# A nanobody interface with an NTF2 family protein

## The starting complex

The starting design was a 124-residue nanobody that lay against its target mainly through CDR3, with CDR1 and CDR2 on either flank. The target was a nuclear transport factor 2 (NTF2) family protein from *Aestuariivirga* sp. All structures and binding effects described here were computed rather than measured, and could be mistaken.

Target sequence: MGLDPVALVVSYHKALNRYDAEEVKRFFAPDARYLSPGVNGAIAGRDAIIAAFSAYFAEHPDQHAVDESIVALNPCAARSVWRLAATSTSTGEAYERRGTETVTFDESGLIVSVVVEDQ

Starting design: QVQLVESGGSLVQPGGSLRLSCAASGRTLSYYIIGWFRQAPGKEREFVAAINWSGGSTNYADSAKGRFTLSRDNTKNTVYLQMNSLKPDDTAVYYCAAGFPFFPLTSTGGVDYWGQGTQVTVSS

Predicted complex (target, then binder):
């Protein structure tokens, strides 16, 4: 089965930038995990991941992320270096946030793992 | 919006103990990782410790391991940093921080909300 993990990450990130939690949900396998290696703060399961995204979109309605690069790590995984621009709700000033994430897919093309790393 | 208010900073002698508190208010805290950073004079803010609010999982910087313990009280929406065996090098302003798990909290880039800071001074 030939996956294009770079194209899948592009589609996933476009869905995130539309702030549509139900659209985003369709990318995830039911038992997917969302991990941050800086804290042992993994979110386990699709429903919990989507609930967290819904809360995030409500609190950050003007954020927009851009992939600076996306590279395939293997046929089922890709890594993105991204930046995100938003307006601080407390100061009204623009700010930028940067990060790296690795997205791993099952054979059907659903996300089974997202790992966020420090830039 | 989430607001974070630190308390408990004071002057202590080397070898002493101190407990910092971070009272959180705002939207549902279960979506946040809550933690502590510190900033010594002339240095950048550095990660100290963080706790996943919902799962209770903790992560500690190497400088904190074995001496500091992070805990939470969900009924008071408060995170505690128990600091034992304090050293002069622990002198800093300690900041409570919160972020979504979509960004690592081990750097300032992962922080969505900051407290105002509380001063800890370790000297004889």
């Amino acid at each position: 089965m030939g996956l294009d993990p770079v194209a899948l990450v592009v589609s996933y990130h476009k869905a995130l930038n539309r702030y549509d939690a139900e659209e985003v949900k369709r990318f995830f396998a039911p038992d997917a995990r969302y991990l941050s290696p800086g804290v042992n703060g993994a979110i386990a399961g699709r429903d919990a991941i989507i609930a967290a995204f819904s809360a995030y979109f409500a609190e950050h309605p003007d954020q927009h992320a851009v992939d600076e690069s996306i590279v395939a790590l293997n046929p089922c995984a890709a890594r993105s270096v991204w930046r995100l621009a938003a307006t601080s709700t407390s100061t009204g000033e623009a700010y930028e946030r940067r990060g790296t994430e690795t997205v791993t897919f099952d054979e059907s093309g659903l996300i089974v793992s997202v790992v966020v790393e420090d830039q | 919006q989430v607001q974070l208010v630190e308390s408990g900073g004071s002057l202590v002698q080397p070898g002493g103990s101190l407990r910092l508190s971070c009272a959180a208010s705002g939207r549902t805290l279960s979506y946040y990782i809550i933690g502590w950073f510190r900033q010594a004079p002339g240095k950048e803010r550095e990660f100290v410790a963080a706790i996943n609010w919902s799962g209770g999982s903790t992560n500690y910087a190497d400088s904190a391991k074995g001496r500091f313990t992070l805990s939470r009280d969900n009924t008071k929406n408060t995170v505690y940093l128990q600091m034992n065996s304090l050293k002069p090098d622990d002198t800093a302003v300690y900041y409570c921080a919160a972020g979504f798990p979509f960004f690592p909290l081990t750097s300032t880039g992962g922080v969505d909300y900051w407290g105002q800071g509380t001063q800890v001074t370790v000297s004889s």

Numbering runs sequentially along each chain and follows no antibody scheme. In CDR3, Phe100, Phe102 and Phe103 surrounded the target's helical Tyr56, the last two also reaching its strands, while Asp112 formed a salt bridge with target Arg97. CDR1 met the target's helix around Ala55 and Glu59, and CDR2 lay along its loop from Gly38 to Gly41. Each step altered the best design so far, the incumbent, and was compared with it.

## The flanks of the interface

In step 1, the Ile33→Leu/Ser107→Asp variant was predicted to bind about as tightly as the incumbent and was not kept. In CDR1, leucine rested on target Val39 as isoleucine had, a like-for-like hydrophobic exchange. In CDR3, Ser107 had only grazed target Asp118, and aspartate found no steady partner.

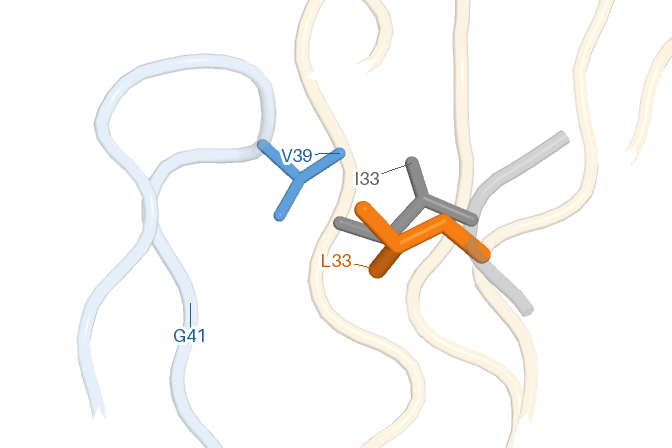
Ile33→Leu beside target Val39 and Gly41, with the old side chain gray, the new one orange and target residues blue. Here and below, any dashes link polar atoms that lie close in one sampled model; some don't hold up in repeat predictions, and the text doesn't count them.

With Tyr31→Gly/Asp112→Gln in step 2, predicted affinity held, and the incumbent stayed. Glycine gave up most of Tyr31's contact with target Ala51, Ala52 and Ala55. Glutamine traded Asp112's bonds to target His60 and Arg97 for hydrogen bonds to Ser88 and Ser90. The pose shifted, and its new contacts may have offset the losses.

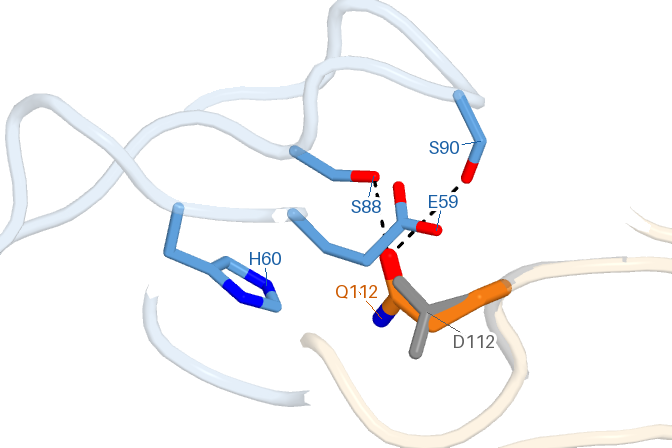
Asp112→Gln near target Glu59, His60, Ser88 and Ser90, with the old binder laid onto the new pose.

## The tip and base of CDR3

Step 3, Pro101→Ser/Val111→Glu, brought a large predicted loss in complex formation and was discarded. Pro101 had rested on target Ile43, and the backbone of Val111 had hydrogen-bonded to target Arg97. The variant could not be placed reliably, so neither polar replacement could be singled out.

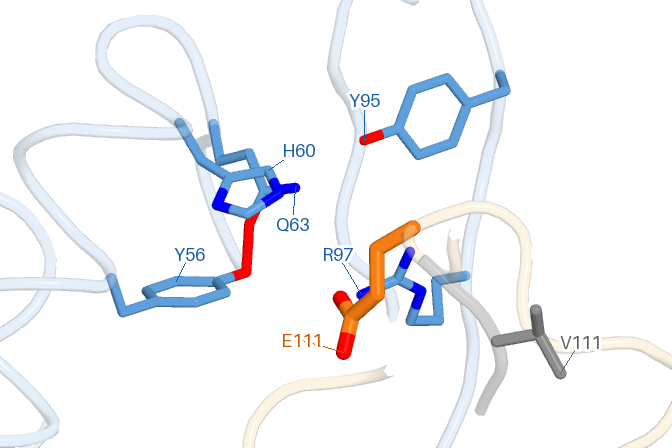
Val111→Glu near target Tyr56, His60, Tyr95 and Arg97, with the variant laid onto the earlier design's pose.

With Tyr113→Arg in step 4, the design likely ranked alongside the incumbent, which remained. Tyrosine's hydrogen bond to target Glu59 gave way to one from arginine to target Ser90, apparently an even exchange of polar partners.

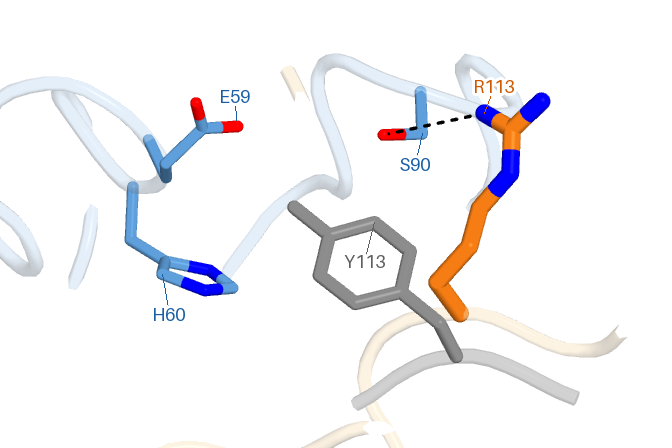
Tyr113→Arg near target Glu59, His60 and Ser90.

The Phe102→Val variant of step 5 was expected to bind far more weakly and was rejected. The phenyl ring had sat among target Tyr34, Ala52, Phe53 and Tyr56. No dependable pose emerged with valine, which was probably too short to fill this aromatic pocket between helix and strand.

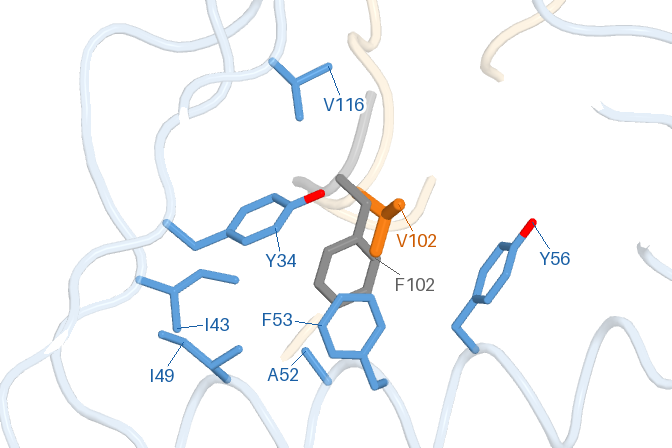
Phe102→Val among target Tyr34, Ala52, Phe53 and Tyr56.

In step 6, the Val111→Tyr/Tyr113→Arg variant was predicted to bind far more tightly and became the incumbent. Arg113 now formed a salt bridge with target Glu59, and the backbones of binder Phe103 and Pro104 gained hydrogen bonds to target Ser36. Because Arg113 alone had made no difference, Tyr111 appeared responsible, by itself or together with the arginine. Yet it only brushed target Val39 and Arg97, without valine's backbone bond, so it may have acted by shaping CDR3.

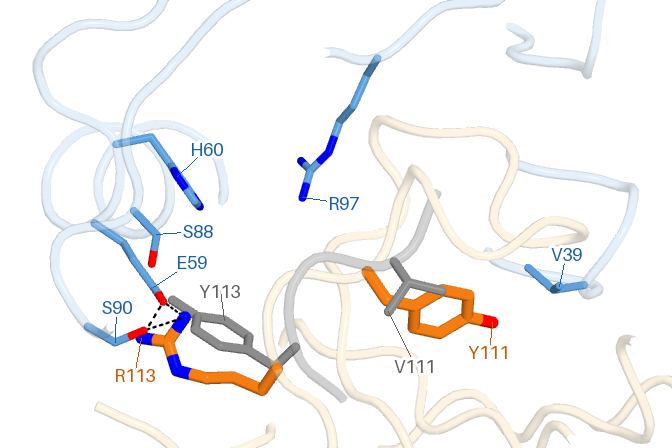
Val111→Tyr/Tyr113→Arg, with target Val39, Glu59, His60 and Arg97.

## Along the target's Ser36–Ile43 loop

When step 7 introduced Pro101→Ile, predicted affinity rose, and the change was carried forward. Proline had lain against target Ile43, whereas isoleucine also reached Tyr34, Ser36 and Ala42. The larger, branched side chain plausibly buried more of the surface beside the aromatic pocket.

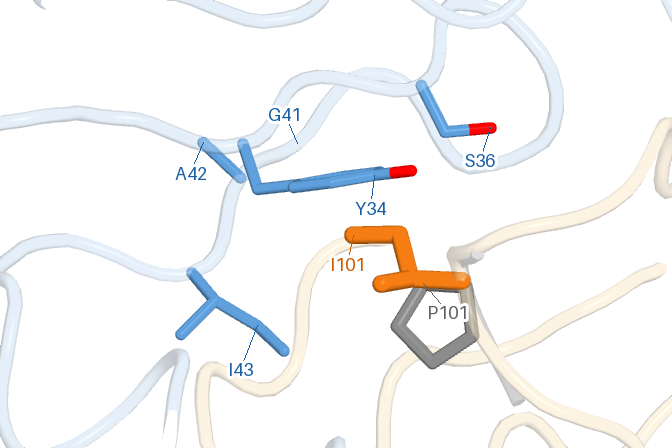
Pro101→Ile against target Tyr34, Ser36, Ala42 and Ile43.

Step 8, Asn59→Gly/Pro104→Leu, gave a predicted gain in binding, and both changes entered the incumbent. In CDR2, glycine surrendered asparagine's hydrogen bonds to target Gly38 and Asn40, while binder Thr58 moved its backbone bond from target Val39 to Asn40. Leu104 lay against target Pro37 and Asp118, where proline had met Gly99 and Val116. Either closer backbone pairing or leucine's nonpolar contact with Pro37 could have helped, and the two were never separated.

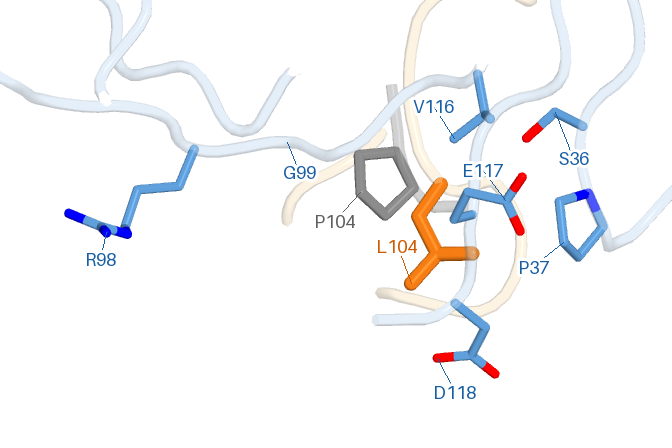
Pro104→Leu near target Pro37, Gly99, Val116 and Asp118.

## CDR1 and the target's helix

With Arg27→Asn/Tyr111→Gln in step 9, the design likely ranked far below the incumbent and was dropped. The binder adopted a different pose. Arg27's salt bridge to target Glu59 was gone, Asn27 merely skirted target Ser88, Thr91 and Tyr95, and Gln111 had no lasting contact. The lost charge, the lost ring or both could have been at fault.

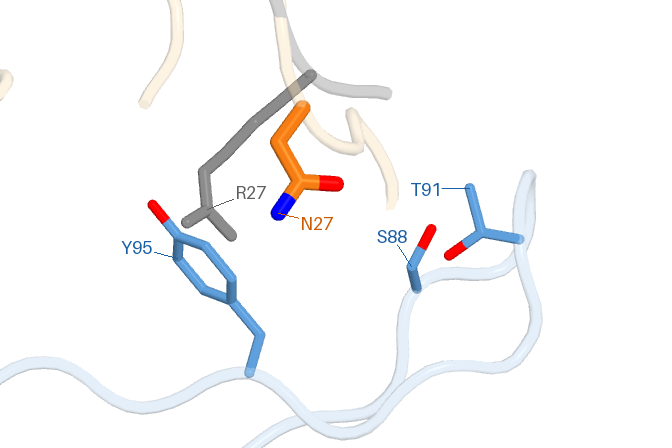
Arg27→Asn near target Ser88, Thr91 and Tyr95, with the old binder laid onto the new pose.

The Tyr32→Ala/Ala50→Ile variant of step 10 was expected to bind more weakly and was set aside. In CDR2, Ile50 made fuller contact with target Gly38 and Val39 than alanine had. However, Ala32 could not keep tyrosine's hydrogen bond to target Glu59, and Arg27's salt bridge also disappeared. Binder Thr28 bonded to Glu59 instead, perhaps without making up the difference.

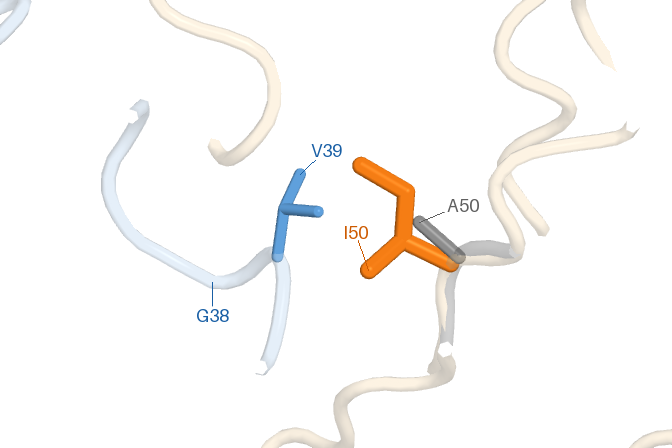
Ala50→Ile beside target Gly38 and Val39.

In step 11, the Arg27→Lys variant was predicted to bind about as tightly as the incumbent, which was retained. Lysine preserved the salt bridge to target Glu59, suggesting that either positive side chain could serve.

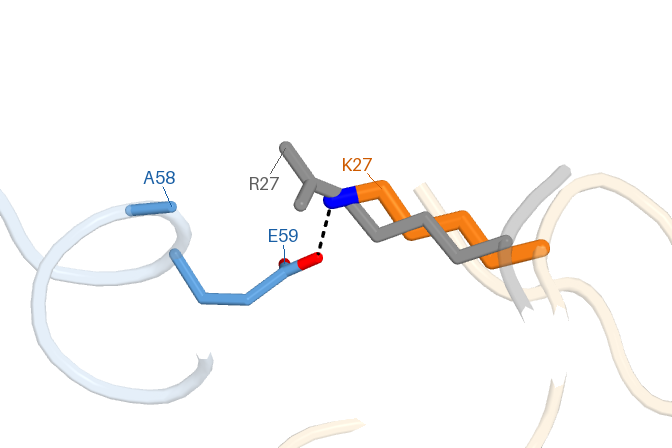
Arg27→Lys beside target Ala58 and Glu59.

## The bulky side chains of CDR3

When step 12 introduced Tyr111→Leu, predicted affinity fell sharply, and tyrosine stayed. No reliable pose was found. Tyrosine's marginal contact with target Arg97 did not explain so large an effect. Together with steps 6 and 9, the result suggested a structural role that hydrophobicity alone could not supply.

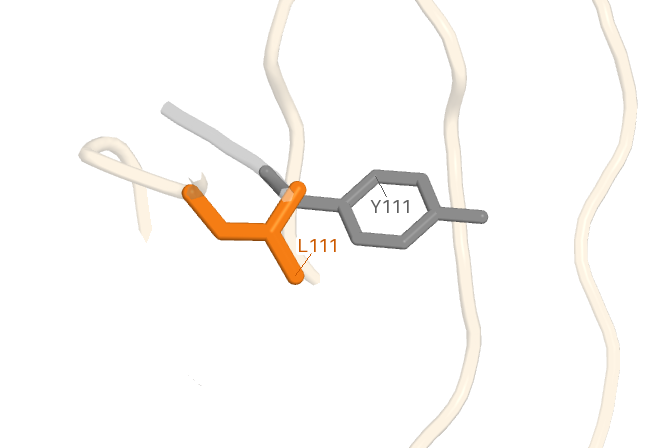
Tyr111→Leu, with no target residue close enough to be drawn.

Step 13, Phe100→Ser, produced a predicted loss in binding and was not adopted. The ring had covered target Ala55, Tyr56 and Glu59, whereas serine reached only Tyr56, presumably leaving part of the helix face exposed.

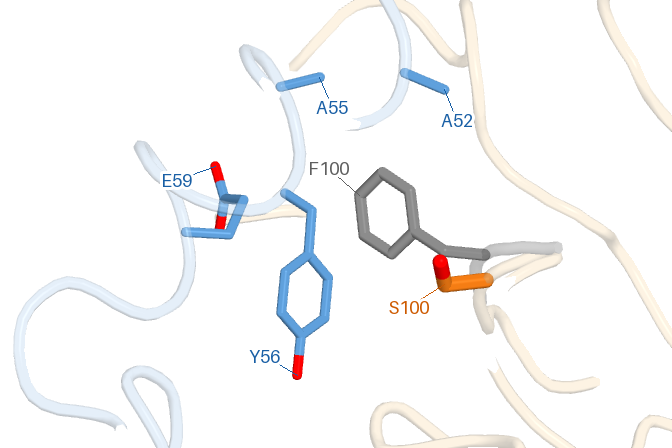
Phe100→Ser against target Ala55, Tyr56 and Glu59.

With Phe102→Arg/Asp112→Asn in step 14, the design likely ranked far below the incumbent and was rejected. Arg102 met target Tyr34 and Trp82 but lost Ala52, Phe53 and Tyr56. Asn112 kept the hydrogen bond to target His60 without the Arg97 salt bridge. Since that bridge had been dispensable in step 2, a charge in the aromatic pocket seemed the likelier cause.

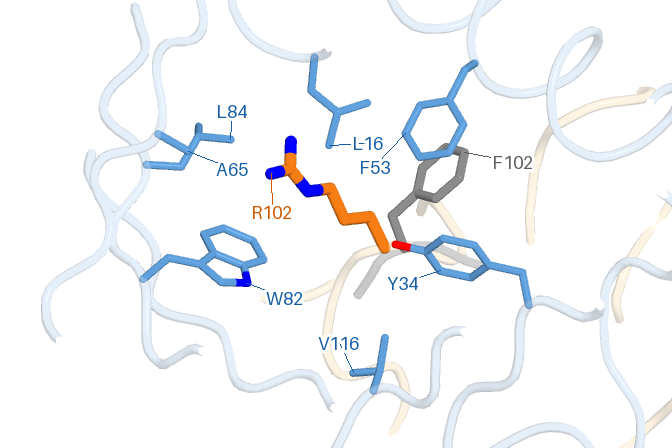
Phe102→Arg among target Tyr34, Phe53, Trp82 and Leu84.

The Phe102→Leu/Leu104→Asn variant of step 15 was expected to show far weaker binding and was discarded. Leu102 still touched target Tyr34, Phe53 and Tyr56 but not Ala52, and Asn104 kept target Pro37 but not Asp118. Arg27's salt bridge was lost too. Leucine may have been a poor substitute for a flat ring, although the polar Asn104 could have shared the blame.

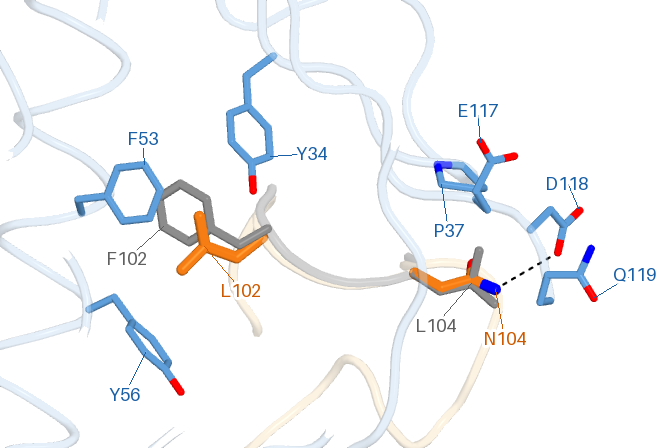
Phe102→Leu/Leu104→Asn, with target Tyr34, Pro37, Phe53, Tyr56 and Asp118.

In step 16, the Gly59→Tyr/Leu105→Trp variant was predicted to bind far less tightly and was not kept. Gly59 had skimmed the target loop from Gly38 to Asn40, while Leu105 had rested on target Ser36 and Val39 and paired backbones with Pro37. The variant could not be placed with confidence, possibly because one or both rings crowded that loop.

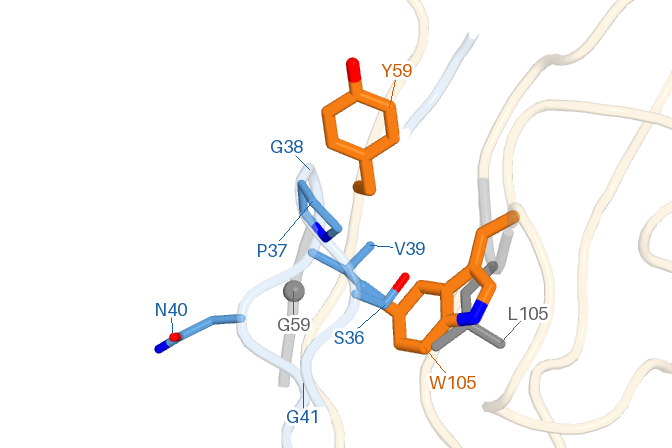
Gly59→Tyr/Leu105→Trp along the target loop from Ser36 to Gly41.

## What the target wants from a binder

The best design was that of step 8, carrying Asn59→Gly/Pro101→Ile/Pro104→Leu/Val111→Tyr/Tyr113→Arg. It was predicted to bind far better than the start, through a confidently modelled interface.

Final design: QVQLVESGGSLVQPGGSLRLSCAASGRTLSYYIIGWFRQAPGKEREFVAAINWSGGSTGYADSAKGRFTLSRDNTKNTVYLQMNSLKPDDTAVYYCAAGFIFFLLTSTGGYDRWGQGTQVTVSS

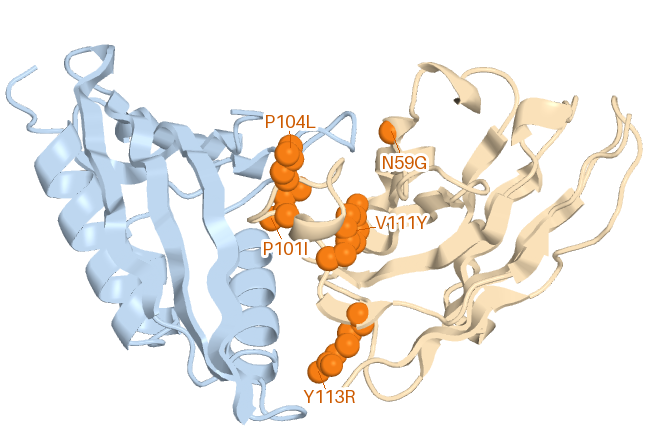
The final complex, with the target pale blue, the binder pale orange and the side chains that differ from the start as orange spheres.

The predictions favored a hydrophobic CDR3 core. It comprised Phe102 in the target's aromatic pocket, Phe100 over its helix, Ile101 against its Tyr34 and Ile43, and Phe103, never varied, beside its Trp82 and Leu84. Along the target's loop they favored backbone hydrogen bonds, with leucines at binder positions 104 and 105 and glycine at 59, though these were not tested singly. Tyrosine was preferred at 111 despite its scant contact.

At the rim, the favored arrangement surrounded target Glu59 with the binder's Tyr32, Arg113 and an arginine or lysine at 27. Binder positions 31, 33, 107 and 112 appeared more tolerant. The predictions argued against smaller or charged side chains at 102, a small polar one at 100, loss of the ring at 111, and bulky rings at 59 and 105 together.